Reading the interface of a minibinder against a nitroreductase

The starting design is a 76-residue minibinder that rests its third and fourth helices, the loop between them and its tail against a largely loop-built surface. The target is a nitroreductase family protein from an unclassified Anaerobiospirillum.

Target sequence: MNFNDLLSSRYSCRKFAPTALEKETIDQLLQAGRLAPSACNAQPYFFYAVGPESMARLDECRKWYGAPNMILGCIDTEDYGWQRESDGAVFSSFDIGLAMSQMALKATELNLGSCFIASFDPEQIKRILGLPEYHMPYIALVLGHAQMGPNDNHYLRQSPDKLYSLMP

Starting design: GLTAEEKRQAREDLLTPEGQARGLAVFRKQAPQSRLSDEEFLQMFRAELNSPVDLENDPDLDDFVEHGNIVNMMIQ

The predicted pose of the binder on its target:
Amino acid sequence: MNFNDLLSSRYSCRKFAPTALEKETIDQLLQAGRLAPSACNAQPYFFYAVGPESMARLDECRKWYGAPNMILGCIDTEDYGWQRESDGAVFSSFDIGLAMSQMALKATELNLGSCFIASFDPEQIKRILGLPEYHMPYIALVLGHAQMGPNDNHYLRQSPDKLYSLMP
Amino acid sequence: GLTAEEKRQAREDLLTPEGQARGLAVFRKQAPQSRLSDEEFLQMFRAELNSPVDLENDPDLDDFVEHGNIVNMMIQ
């Protein structure tokens, strides 16, 4: 699969087989995220690879499209990484996005389904998984063998003139 | 959380004019600066509600009904 095909093939999968992913597969996804750039190479995040037993506990509180696995991206609340001097901006959430987008593309290359989930209660996740106070759950990527394809909205994108302009 | 049958009914209710008005109101509350027109959003909202879904494992209607949250329903 060439890179453009990979970019086109990634979609938000909303139904998964219950078969858990192998550790070696999870390691490949985490490695793809490890290779992402970050501001000042600070890598101001932490990832939890969540397996089926912990997913079953999480499922008691809300649904996760039936995914057997998840990678949870956390902001380190005691180290937001590099801060831009001119305006004070921090980049931890941007850096997580770079890393986890690479994980989703790697999952697609491995013929796996994935879906980002933002609509959860971080405190509930912390309690269920026993996370330290300074790891704030920010975004989840659920993962597994896909049992549903993309919906029609996957193909809807705004026209280029609404999204970018070329400056000389 | 909602049962599978409650989710099925909620999807049907959200496709009514009243339901679509509720979906749009939630969107405008959560993305108040969005330049998407009402009809651009509603086209996507209707398409999502008509898409196949695994009701037993779907969090999207729970998020919308219980928390007024459409972000995951609309992530593509």
């Amino acid at each position: 699969m060439n890179f453009n095909d990979l970019l086109s093939s990634r979609y938000s999968c909303r139904k998964f087989a219950p078969t858990a992913l192998e550790k070696e597969t999870i390691d490949q996804l985490l490695q793809a995220g490890r290779l992402a750039p970050s501001a000042c190479n600070a890598q101001p995040y932490f990832f939890y690879a969540v397996g089926p037993e912990s997913m079953a506990r999480l499922d008691e509180c809300r649904k996760w499209y039936g995914a057997p696995n998840m990678i949870l991206g956390c902001i380190d609340t005691e180290d937001y990484g590099w801060q831009r001097e001119s305006d004070g901006a921090v980049f931890s959430s941007f850096d997580i996005g770079l890393a986890m987008s690479q994980m989703a593309l790697k999952a697609t290359e491995l013929n796996l389904g994935s879906c980002f989930i933002a609509s959860f209660d971080p405190e509930q996740i912390k309690r269920i998984l026993g996370l330290p106070e300074y790891h704030m759950p920010y975004i989840a990527l659920v993962l597994g063998h896909a049992q549903m394809g993309p919906n029609d909205n996957h193909y809807l994108r705004q026209s280029p003139d609404k999204l970018y302009s070329l400056m000389p | 959380g909602l049962t599978a049958e409650e989710k099925r009914q909620a999807r049907e209710d959200l496709l009514t004019p009243e339901g679509q008005a509720r979906g749009l109101a939630v969107f405008r509350k959560q993305a108040p600066q969005s330049r998407l027109s009402d009809e651009e959003f509603l086209q996507m909202f209707r398409a999502e509600l008509n898409s196949p879904v695994d009701l037993e494992n779907d969090p999207d209607l729970d998020d919308f009904v219980e928390h007024g949250n459409i972000v995951n329903m609309m992530i593509q």

All structures and binding effects here are predicted by computation, not measured. Residues are the binder's unless marked as the target's.

On helix 3, Glu40 forms a salt bridge with target Lys162, and Met44 lies against target Asn153 and Leu156. Asn57, Pro59 and Asp60 gather around target Tyr65, while Asp60 and Asp63 pair with target Arg14 and Arg62, respectively. In the tail, Asn72, Ile75 and Gln76 supply hydrogen bonds. This design is the first running best.

How does the Pro59Val + Asn69Gln variant bind compared with the running best?

Result: It is predicted to bind far more weakly. Valine touches target Lys63 and Tyr65 as proline does, and position 69 still only grazes target Ser119. However, Asn57 loses its backbone hydrogen bond to target Tyr65, and Met44 its bond to target Asn153. The binder may shift, through either change or both.

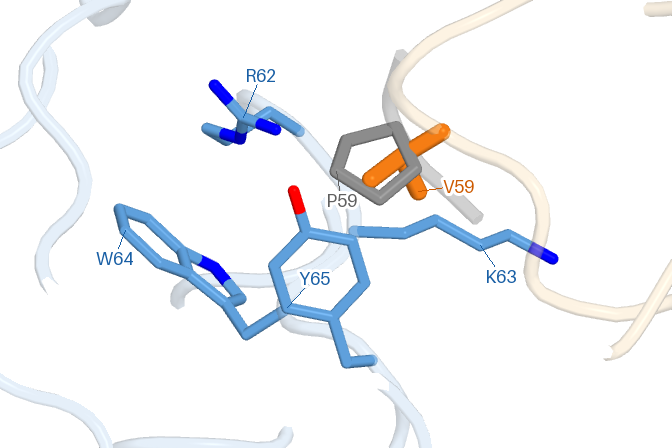
Pro59Val beside target Lys63 and Tyr65, with the old side chain gray, the new one orange and target residues blue. Each close-up shows one of several predicted models, with close polar atoms joined by dashes; the text goes by what most predictions agree on, which may be fewer bonds.

Is binding diminished in the Val53Gln + Glu56Asp variant?

Result: No, predicted binding is about the same, and the running best stays. Before and after, these loop positions only brush target Met148 and Lys63, respectively, which probably explains their tolerance.

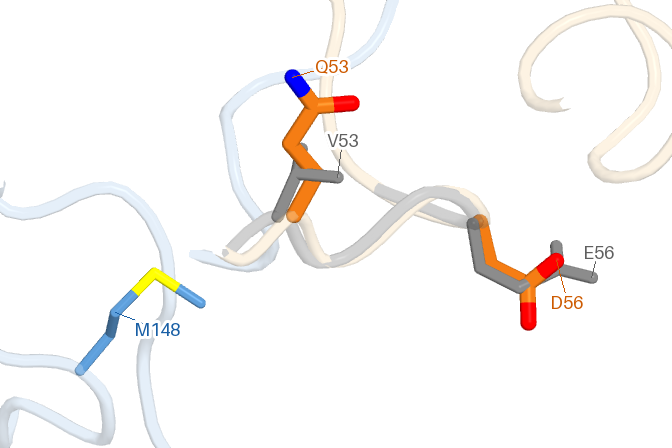
Val53Gln + Glu56Asp, shown with target Met148.

If we introduce Asp54Met + Asn57Gln, should we expect the binder to improve?

Result: No, expect a steep decline. In the running best, Asp54 rests on target Lys15 and Asn57 on target Tyr65 and Gly66. The variant cannot be placed reliably on the target, so its contacts are unknown.

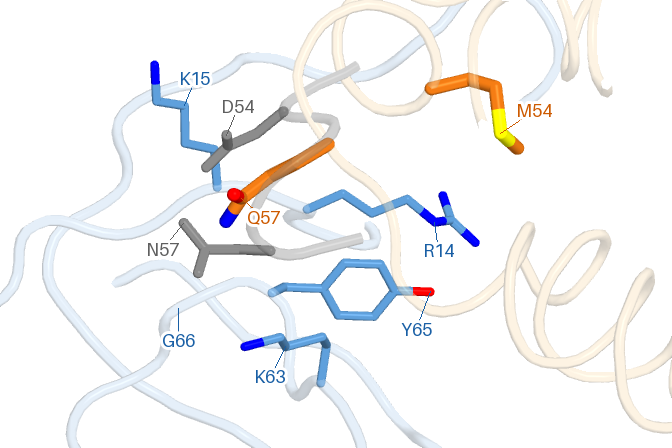
Asp54Met + Asn57Gln laid onto the earlier design's pose, near target Lys15, Tyr65 and Gly66.

What will Met44Ser do to complex formation?

Result: Complex formation is predicted to be disfavoured. Serine hydrogen-bonds to target Asn153 but gives up methionine's packing against target Asn153 and Leu156. New contacts from Gln43 and Ala47 apparently cannot replace a long side chain here.

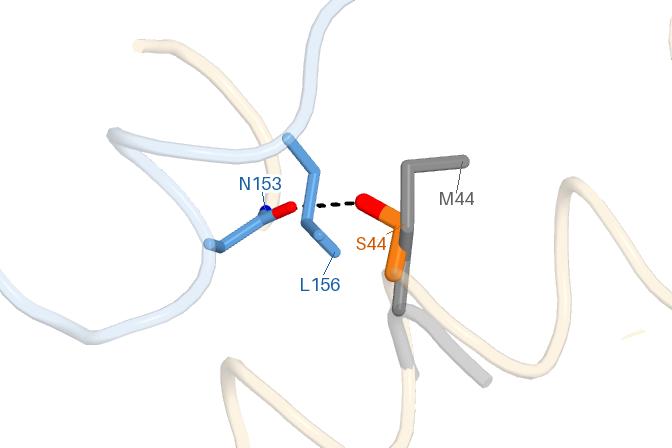
Met44Ser beside target Asn153 and Leu156.

Can Asn57Asp + Ile75Phe be regarded as beneficial for engaging the target?

Result: No, it is predicted to be highly detrimental. It adds a charge where Asn57 meets target Tyr65, and bulk where the backbone of Ile75 bonds to target Ser12 and Arg14. No dependable bound arrangement emerges to show which matters.

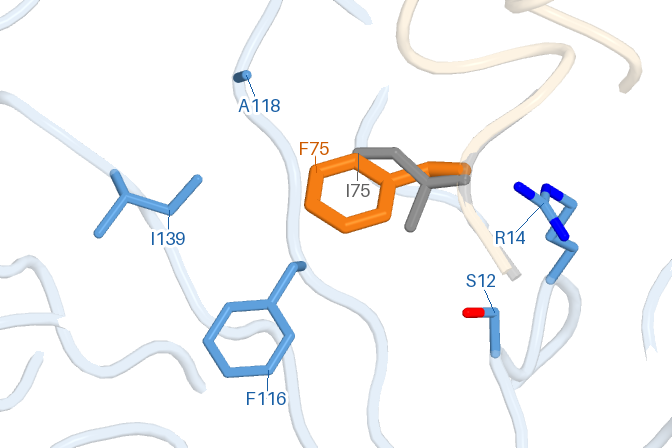
Ile75Phe among target Ser12, Arg14 and Phe116.

How does the Leu36Asp + Asp58Asn variant bind compared with the running best?

Result: It is predicted to bind about as well, and is not carried forward. Position 36 still only skims target Gln158. Asn58 settles against target Tyr65, which aspartate hardly reaches, but the pair brings no net gain.

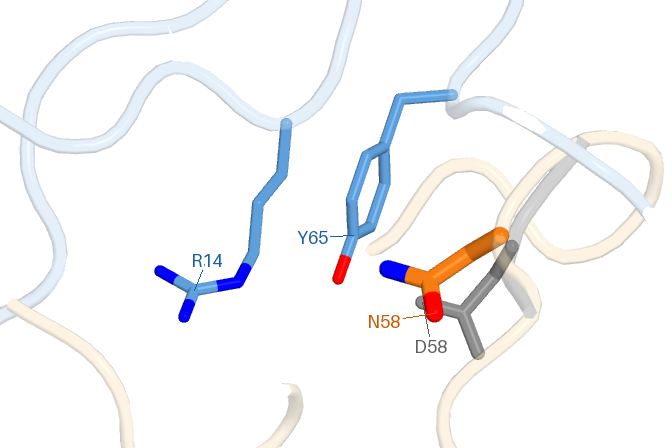
Asp58Asn with target Arg14 and Tyr65.

Is binding diminished in the Met44Arg + Asn57Asp variant?

Result: Yes, predicted binding is greatly diminished. Arg44 keeps contact with target Leu156 but not target Asn153. Asp57 still touches target Tyr65 but lacks the backbone hydrogen bond, and Asp63 loses its salt bridge to target Arg62. Neither change can be blamed alone.

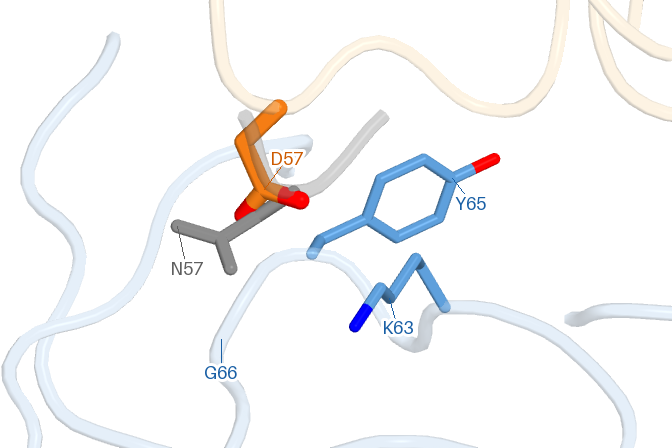
Asn57Asp beside target Lys63, Tyr65 and Gly66.

If we introduce Pro52Thr, should we expect an improvement?

Result: No, expect a decline. Proline only grazes target Met148, and threonine makes no lasting contact. Although contacts appear elsewhere, Asn57 stops packing against target Tyr65, so proline's rigid ring may help shape this loop.

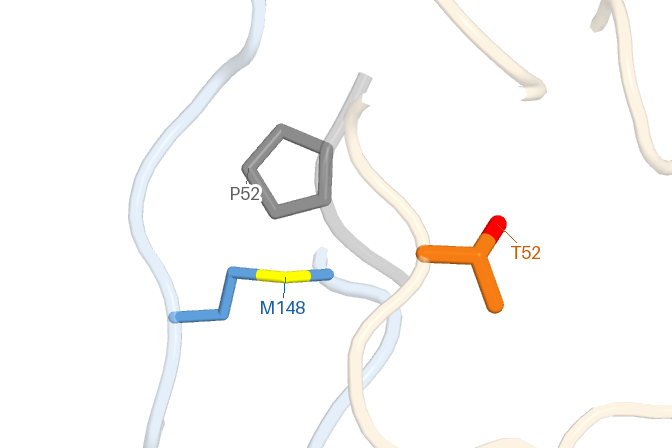
Pro52Thr near target Met148.

What will Asp58Ser do to complex formation?

Result: Complex formation is predicted to be favoured, and this variant becomes the running best. Serine nestles against target Tyr65, and Ile75 gains contact with target Phe116. A small, uncharged side chain may fit the loop better. Asparagine reaches the same tyrosine in an earlier pair without benefit, so that contact alone may not explain the gain.

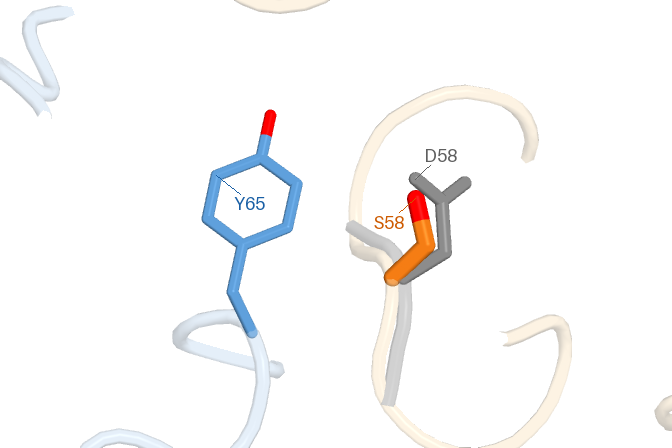
Asp58Ser beside target Tyr65.

Can Ala25Glu + Ser58Asp be regarded as beneficial?

Result: No, it is predicted to be detrimental. Position 25, on helix 2, has no stable contact either way. Asp58 largely withdraws from target Tyr65, and the tail loses contacts with target Phe116 and His154. Undoing the previous change is the likelier cause.

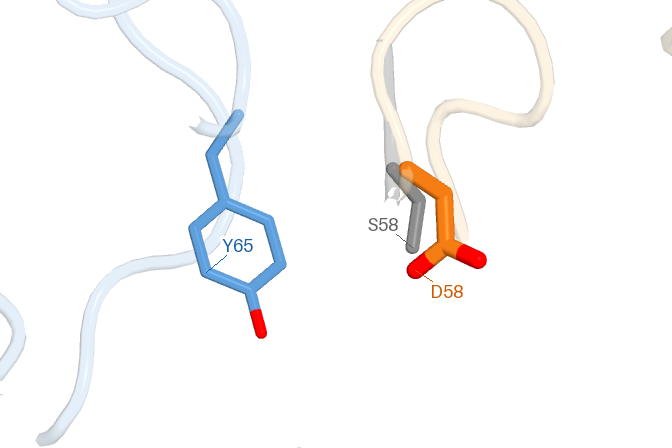
Ser58Asp beside target Tyr65.

How does the Ala47Val + Pro59Leu variant bind compared with the running best?

Result: It is predicted to bind more tightly, and both changes join Ser58 in the running best. Where alanine just brushes target Asn153, Val47 covers target Asn151, Asp152 and Asn153. Leu59 keeps proline's contacts with target Arg62, Lys63 and Tyr65 and also reaches target Ile117. Either larger nonpolar side chain could be filling spare room.

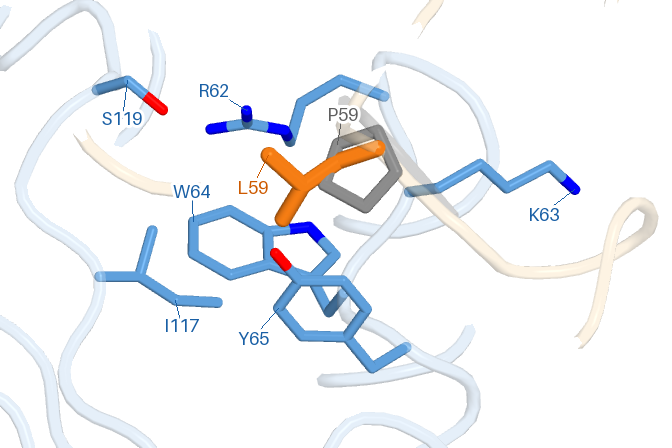
Pro59Leu among target Arg62, Lys63, Tyr65 and Ile117.

Is binding diminished in the Asn57Tyr + Asp63Glu variant?

Result: Yes, predicted binding falls sharply. A large ring replaces the asparagine beside target Tyr65, and the acid that meets target Arg62 and Ser119 grows longer. Without a trustworthy model of the complex, the cause stays open.

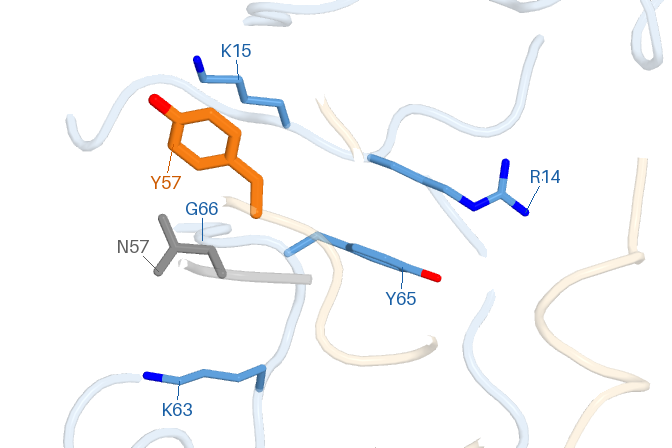
Asn57Tyr laid onto the earlier design's pose, near target Lys15, Tyr65 and Gly66.

If we introduce Asp54Tyr + Asn57Tyr, should we expect the binder to improve?

Result: No, expect a large decline. Position 54 lets go of target Lys15. Tyr57 touches target Lys15 and Tyr65 but loses the backbone hydrogen bond, while Ser51 and Ser58 lose contacts too. Two rings may be more than this loop can accommodate.

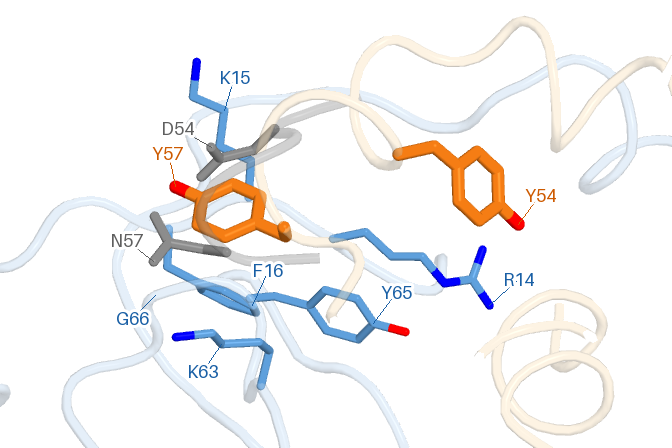
Asp54Tyr + Asn57Tyr near target Lys15, Tyr65 and Gly66.

What will Asp60Glu do to complex formation?

Result: Complex formation is predicted to be disfavoured. Glutamate keeps the hydrogen bond to target Tyr65 and forms a salt bridge with target Arg14, which the running best now lacks. Yet Val47 and Ser51 lose interactions with target Asn151, and Ser58 leaves target Tyr65. The extra length may nudge the binder out of place.

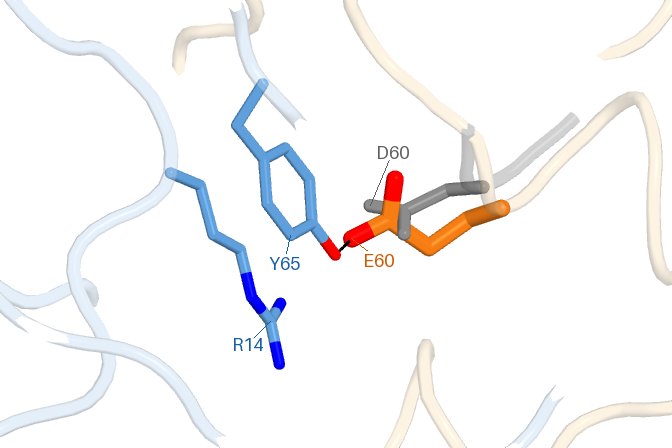
Asp60Glu with target Arg14 and Tyr65.

Can Met44Arg + Leu59Pro be regarded as beneficial?

Result: No, it is predicted to be inconsequential, and the running best stays. Here the long arginine reproduces methionine's contacts with target Asn153 and Leu156. Proline gives up target Ile117, while Asp60 regains its salt bridge to target Arg14. This hints that Val47 matters more than Leu59, though the present changes could offset each other.

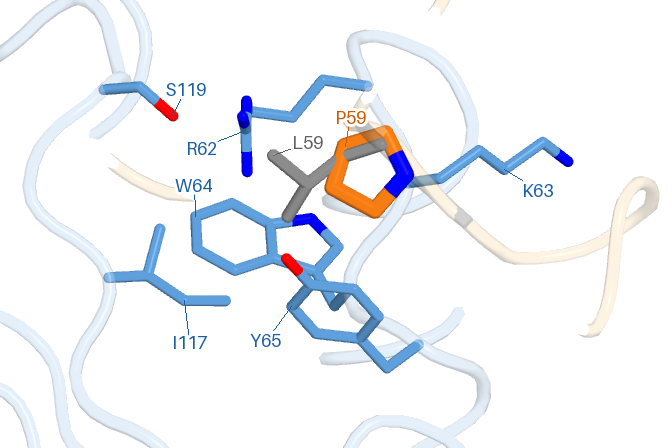
Leu59Pro among target Arg62, Lys63, Tyr65 and Ile117.

How does the Gln76Leu variant bind compared with the running best?

Result: It is predicted to bind more weakly. Leucine still lies on target Asn153 and bonds through its backbone to target Arg10 and now His154, but lacks the amide that bonds to that histidine's backbone. The bond to target Ser12 also goes, as does that from Asn72 to target Phe116, suggesting that glutamine helps seat the tail.

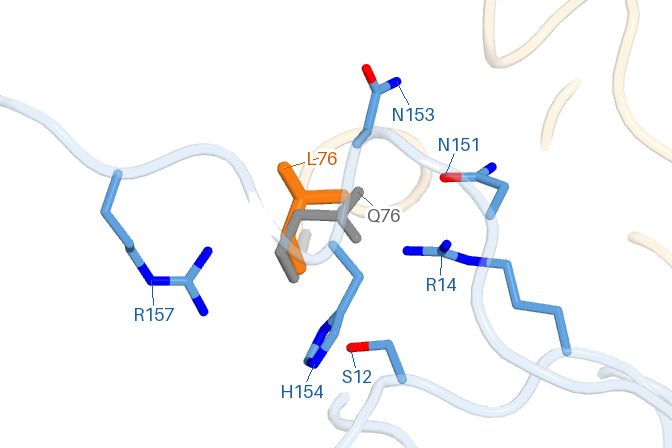
Gln76Leu near target Ser12, Asn153 and His154.

The best design overall carries Ala47Val + Asp58Ser + Pro59Leu. It is predicted to bind far better than the start, with a confidently modelled interface.

Final design: GLTAEEKRQAREDLLTPEGQARGLAVFRKQAPQSRLSDEEFLQMFRVELNSPVDLENSLDLDDFVEHGNIVNMMIQ

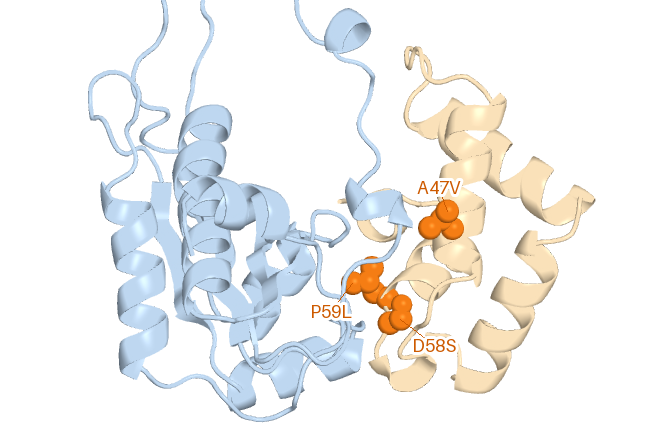
The final complex, with the target pale blue, the binder pale orange and side chains that differ from the start as orange spheres.

Against target Asn151 to Leu156, the predictions favour a long side chain at binder position 44 and valine at 47, the latter tested together with Leu59. Around target Tyr65, they favour a small, neutral Ser58, leucine or proline at 59 and the shorter acid at 60, with Pro52 and Asn57 retained in the loop. Every variant that changes Asn57 fares far worse, though each has a second change. The best design also keeps the salt bridges of Glu40 and Asp63 and the tail hydrogen bonds of Asn72, Ile75 and Gln76.

The predictions argue against serine at 44, threonine at 52, paired bulky residues at 54 and 57, glutamate at 60 and leucine at 76. A new contact, even a salt bridge, need not pay off when established ones are lost along the way.